# Reading a minibinder interface one substitution at a time

The target is the restriction system protein Mrr-like N-terminal domain-containing protein from an Actinomycetes bacterium.

Target sequence, possibly a single domain of the protein: MATSSSDSNLPSFNVLQEALLLMFKTFPGQSFTNLEIEKFVVQELGISDDAQKIPREKSRTELQYRLAWARTKAKGAGLIVRDGTKSWKSSP

Starting minibinder, 65 residues: MSKEEEREILIRLIPITIEQIIRIMERLARSGGGGSSEEVRRDISALERLIRLLRSLIRSLIRLN

Structures and outcomes alike are computed, not measured, with each effect drawn from a comparison of predicted interfaces.

## Helix 1 against the target's Phe27 and Phe32

The first mutant puts L13Y into the starting design, our initial template (the best design so far). Leu13, on binder helix 1, rests against the target's Phe32 and Lys39. Carrying L13Y, the binder is predicted to interact far more weakly than the template does. No reliable bound arrangement emerges, so there are no new contacts to read. Tyrosine adds both bulk and a polar hydroxyl, and the site may tolerate neither.

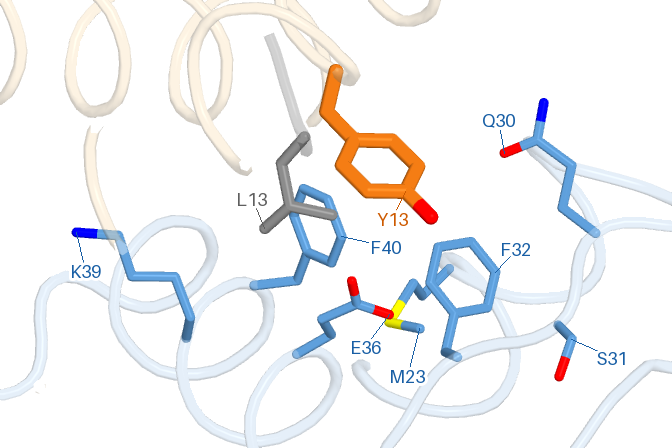
L13Y, with the old side chain in gray, the new one in orange, and target residues including Phe32, Glu36 and Lys39 in blue. These views use one predicted model apiece and draw its polar contacts as dashes; some don't hold up in repeat predictions, and the text doesn't count them.

Further along helix 1, Q20R replaces a glutamine that hydrogen bonds to the backbone of target Thr26 and touches Phe27. Applied to the template, it is about neutral for predicted binding and is not kept. Arg20 preserves both interactions and also reaches target Pro28. Either side chain can donate a hydrogen bond to a backbone carbonyl, which may make them interchangeable here.

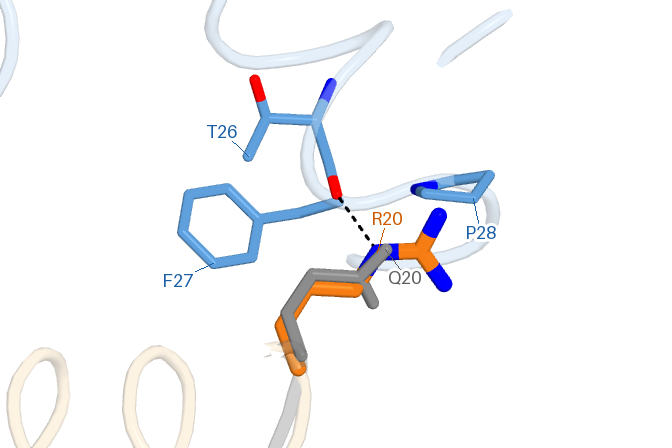
Q20R beside the target's Thr26, Phe27 and Pro28.

L13Q puts an amide in place of the leucine lying against target Phe32 and Lys39. The modelled interaction suffers badly. Gln13 still touches Phe32 and forms a hydrogen bond to target Glu36, but both it and binder Leu10 are now out of contact with Lys39. A polar group must shed water to enter an interface, and the new bond probably does not repay that cost.

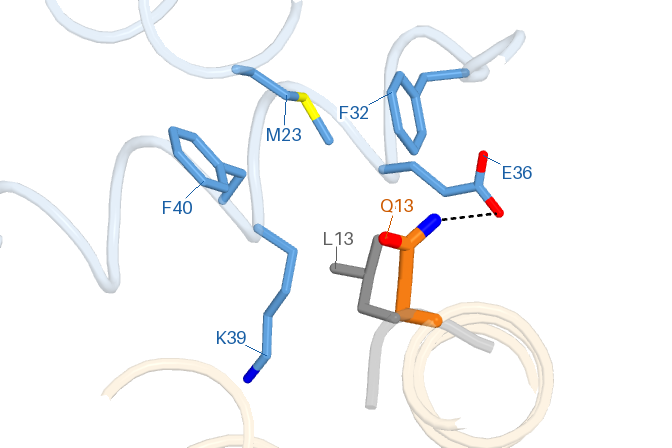
L13Q among the target's Met23, Phe32, Glu36, Lys39 and Phe40.

## Both helices around the target's Leu22 to Phe32 stretch

On binder helix 2, R49K changes an arginine that lies against target Leu22 and Glu44 and hydrogen bonds to Thr26. The binder with R49K is expected to bind less avidly than the template. Lys49 makes no lasting contact with the target. Since the positive charge is preserved, the likelier problem is the loss of packing against the surface around Leu22.

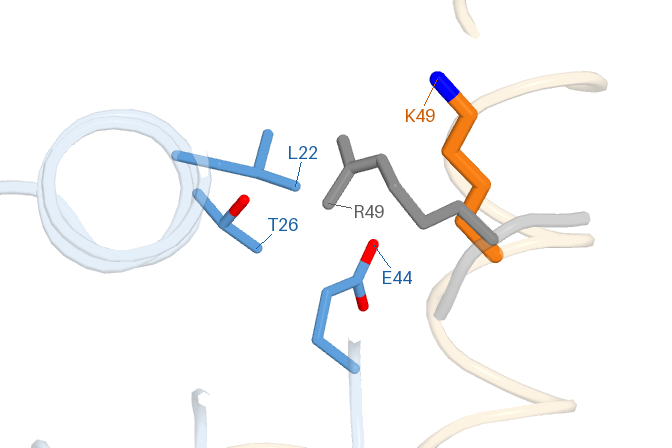
R49K near the target's Leu22, Thr26 and Glu44.

Back on helix 1, L13F gives an aromatic ring to the position that meets target Phe32 and Lys39. In the prediction, this renders the binder less potent at binding. Phe13 touches a broader patch of target, comprising Met23, Phe27, Phe32, Glu36 and Phe40, but leaves Lys39. The penalty is milder than with tyrosine or glutamine, suggesting that a nonpolar side chain suits the site but that shape matters too. Touching more residues need not mean fitting better.

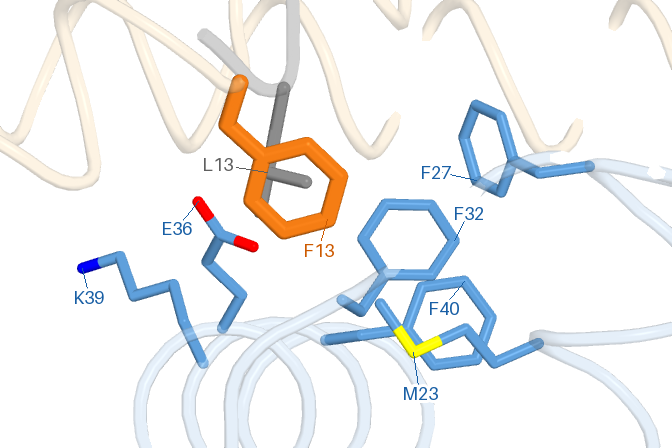
L13F with target residues including Met23, Phe27, Phe32 and Phe40.

One helical turn along, I16Q replaces an isoleucine that contacts the target loop at Phe27, Gln30 and Phe32. With this substitution, the computed interaction roughly matches the template's, and the template stands. Gln16 retains only Phe27, and binder Gln20 loses its hydrogen bond to the target backbone. Gains elsewhere may compensate: binder Arg12 reaches target Phe32, and binder Arg49 forms a salt bridge with target Glu44.

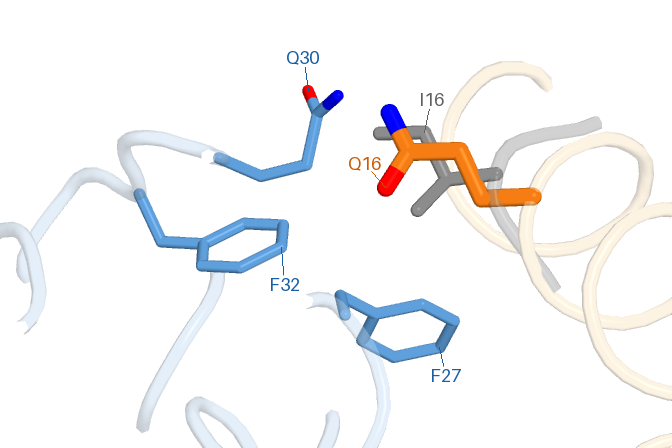
I16Q facing the target's Phe27, Gln30 and Phe32.

## The target's Lys39 helix and its neighboring surface

E6Q removes the charge from a helix 1 glutamate that lies against target Lys39 and forms a salt bridge with it. Applied to the template, it strongly disfavors predicted binding. Gln6 only grazes the lysine. Because glutamine and glutamate are nearly the same size and shape, this is a fairly clean comparison, and it points to the charge pairing as the important feature.

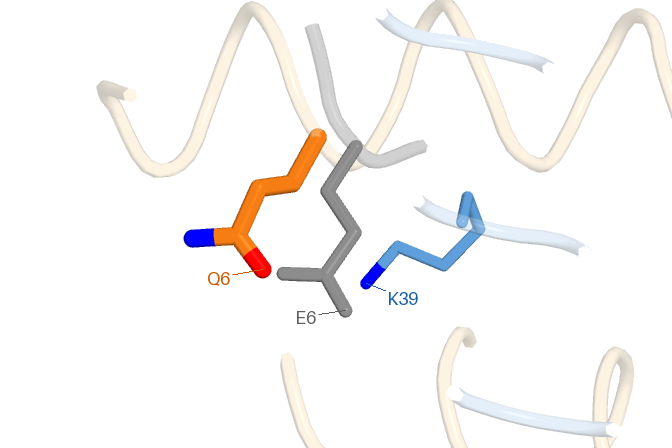
E6Q next to the target's Lys39.

L50I moves the branch point of a helix 2 side chain that touches target Thr26 and Phe27. The modelled interaction is essentially unaffected, so leucine stays. Ile50 keeps Thr26 and lets go of Phe27, while binder Thr17 and Leu53 come into contact with that ring. Other residues appear able to cover what this position gives up.

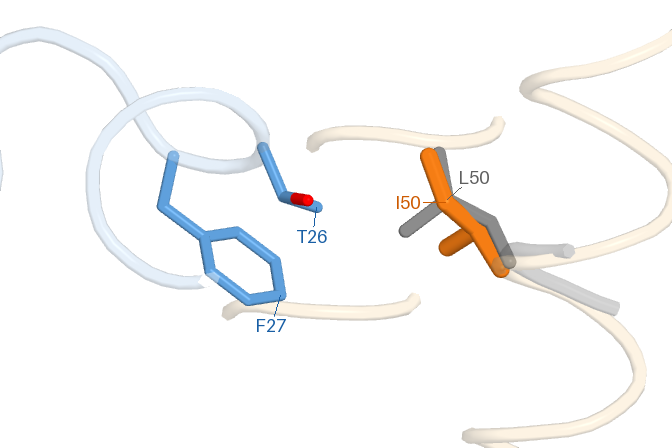
L50I alongside the target's Thr26 and Phe27.

I9Y enlarges a helix 1 residue that sits against target Leu35, Glu36 and Lys39. This mutant is predicted to bind less avidly than the template. Tyr9 gains a hydrogen bond to the backbone of target Phe40 but leaves Leu35, and binder Leu10 and Leu13 both lose contact with Lys39. The large ring plausibly disturbs the way its neighbors fit around that lysine.

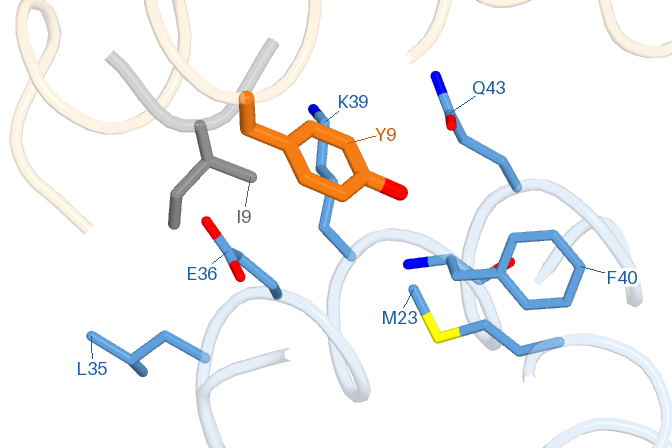
I9Y with target residues including Leu35, Glu36, Lys39 and Phe40.

S60D places a carboxylate on helix 2, where serine hydrogen bonds to target Gln43. The substitution renders the binder more potent in predicted binding, and this mutant becomes the template. Asp60 keeps the bond to Gln43 and adds packing and a salt bridge with target Lys39, which now has acidic partners on both binder helices. That pairing is the likely source of the gain, although other contacts also shift: binder Thr17 and Leu53 meet target Phe27, and binder Met1 leaves target Leu35.

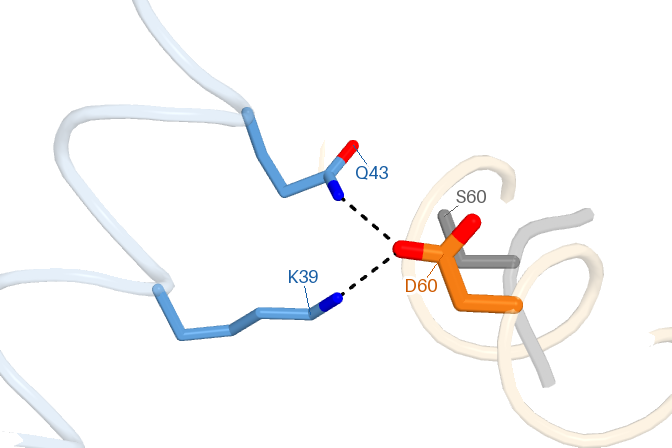
S60D near the target's Lys39 and Gln43.

## The nonpolar middle of the interface

With Asp60 in place, L57I alters a helix 2 leucine that now rests on target Lys39. Carrying L57I, the binder forms a far weaker predicted interaction than the template. Ile57 merely brushes target Gln43, and binder Leu13 loses its contacts with target Glu36 and Lys39. Isoleucine branches closer to the backbone than leucine, which may spoil the fit around the lysine's hydrocarbon stem. Notice that the same exchange is tolerated at binder position 50: whether a substitution is conservative depends on its surroundings.

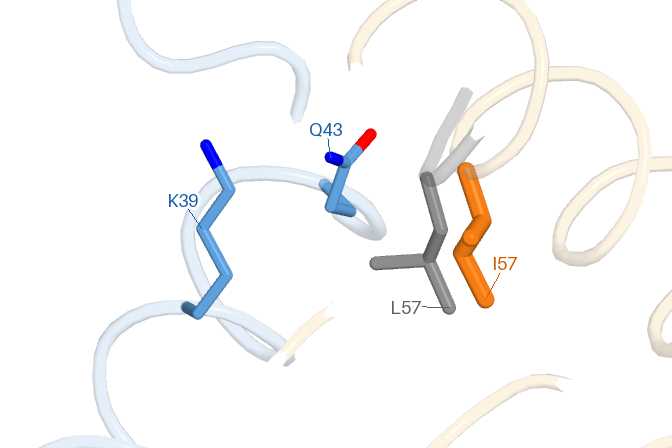
L57I beside the target's Lys39 and Gln43.

L13K introduces a positive charge where the template's leucine touches target Phe32, Glu36 and Lys39. In the model it heavily disfavors binding, and the mutant cannot be placed on the target with any certainty. Although lysine could in principle pair with Glu36, it would also sit close to the like-charged Lys39 in a partly nonpolar site. Repulsion and the cost of burying a charge are both plausible explanations.

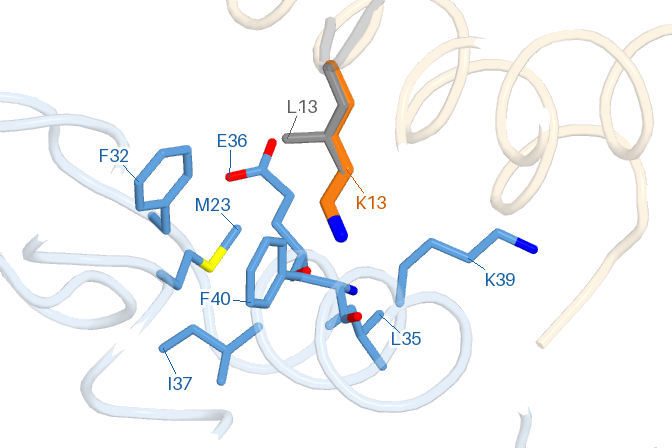
L13K laid onto the template's pose, with target residues including Phe32, Glu36 and Lys39.

On helix 2, L53F enlarges a leucine that contacts target Phe27, Phe40 and Gln43. The predicted interaction benefits, and Phe53 joins Asp60 in the template. The ring keeps those partners and extends to target Lys39, probably filling the space by the target's phenylalanines more completely. Binder Arg49 also gains packing against target Thr26 and Phe40 and a salt bridge to Glu44, which may contribute. Asp60 meanwhile loses its hydrogen bond to Gln43.

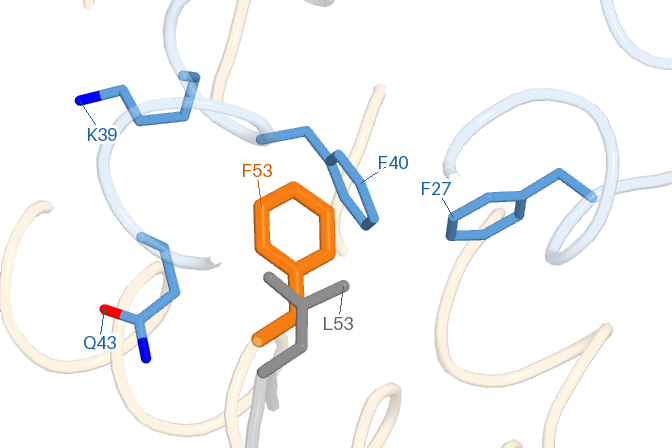
L53F among the target's Phe27, Lys39, Phe40 and Gln43.

## Along the target helix from Leu35 to Glu44

S56N swaps a small polar residue on helix 2, in contact with target Gln43, for a somewhat larger one. The binder with S56N is expected to bind about as avidly as the template, which keeps its serine. Asn56 touches the same glutamine, while binder Asp60 regains its hydrogen bond to it and binder Arg49 slips off target Phe40. These small changes may simply offset one another.

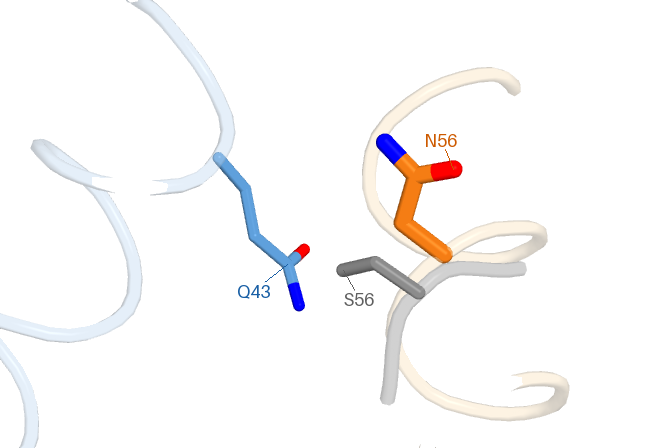
S56N next to the target's Gln43.

I9F places a ring without a hydroxyl on helix 1, where isoleucine now touches target Leu35 and Glu36. It renders the binder less potent in computed binding. Phe9 keeps both contacts and adds target Lys39, but that lysine loses its salt bridge to binder Glu6 and its contact with binder Leu13. Taken with I9Y, this suggests that an aromatic ring here crowds out more useful interactions with Lys39.

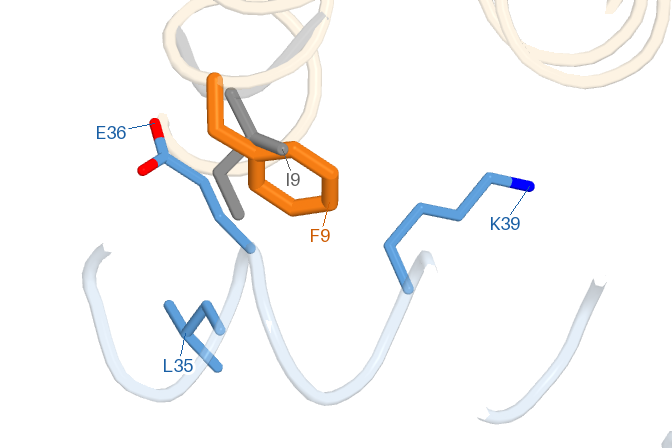
I9F against the target's Leu35, Glu36 and Lys39.

D60E lengthens by one methylene the helix 2 aspartate that forms a salt bridge with target Lys39. Carrying D60E, the binder has a predicted interaction about equal to the template's, and aspartate is retained. Glu60 preserves the salt bridge and also lies against the lysine. Negative charge seems to matter more than exact reach, perhaps because lysine is flexible enough to meet either acid.

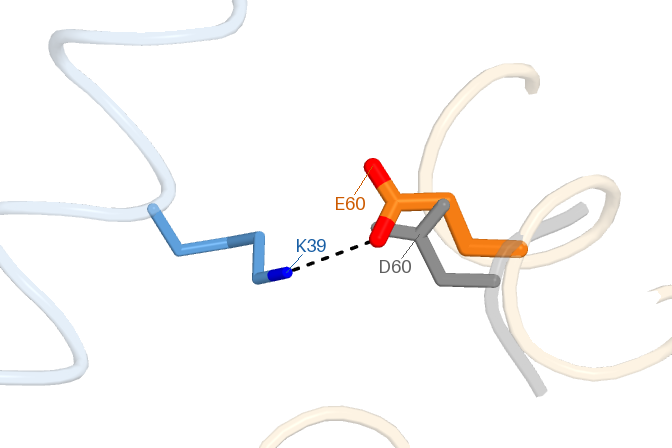
D60E beside the target's Lys39.

R49I puts a branched hydrocarbon in place of the helix 2 arginine, which now touches target Leu22, Thr26 and Phe40 and pairs with Glu44. Applied to the template, it is roughly neutral for predicted binding and is not carried forward. Ile49 holds on to Leu22 and Phe40, while binder Arg52 takes over the salt bridge to Glu44. Nonpolar contact may therefore be enough when a neighbor supplies the charge. Lysine makes no such contact here, although it is tested on an earlier template.

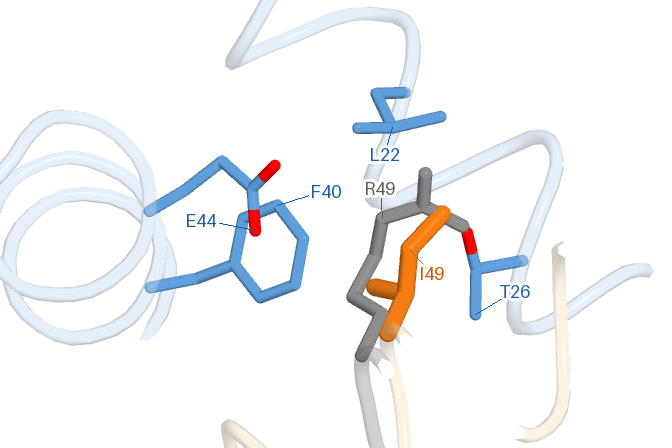
R49I with the target's Leu22, Thr26, Phe40 and Glu44.

## The whole interface

The best design overall carries S60D and L53F. It is predicted to bind better than the starting design, and its interface is modelled with confidence.

Final sequence: MSKEEEREILIRLIPITIEQIIRIMERLARSGGGGSSEEVRRDISALERLIRFLRSLIRDLIRLN

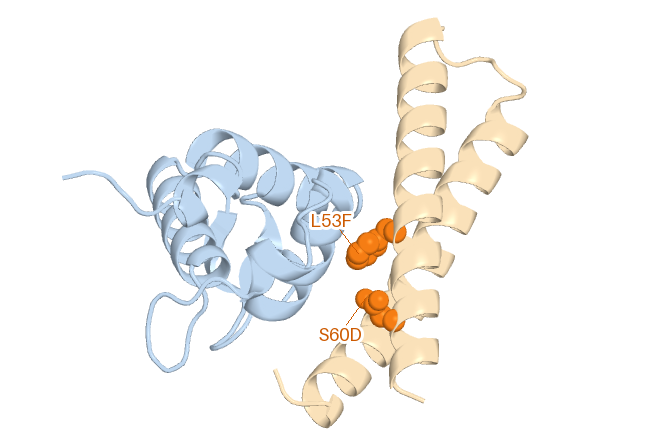
The final complex, with the target in pale blue, the binder in pale orange, and the substituted side chains Phe53 and Asp60 as orange spheres.

The predictions favor a binder that surrounds the target's Lys39, offering acids to its charged tip and nonpolar side chains to its stem. On the binder, that means glutamate at position 6, aspartate or glutamate at 60, and leucines at 13 and 57. They also favor phenylalanine at binder position 53, where it meets the target's Phe27 and Phe40 as well as the lysine. Position 9 does best with the compact isoleucine, and position 49 with a side chain that stays against target Leu22, as arginine and isoleucine do.

Binder positions 16, 20, 50 and 56 appear more forgiving, though each is tested with only one alternative. Binder Arg12 pairs with target Glu36 in both the starting and final designs, but its importance is untested.

The predictions argue against neutralizing the binder's Glu6, putting an aromatic ring at 9, or using lysine at 49 or isoleucine at 57. They are especially consistent about binder Leu13, where aromatic, polar and positively charged replacements all weaken modelled binding, even when they add contacts.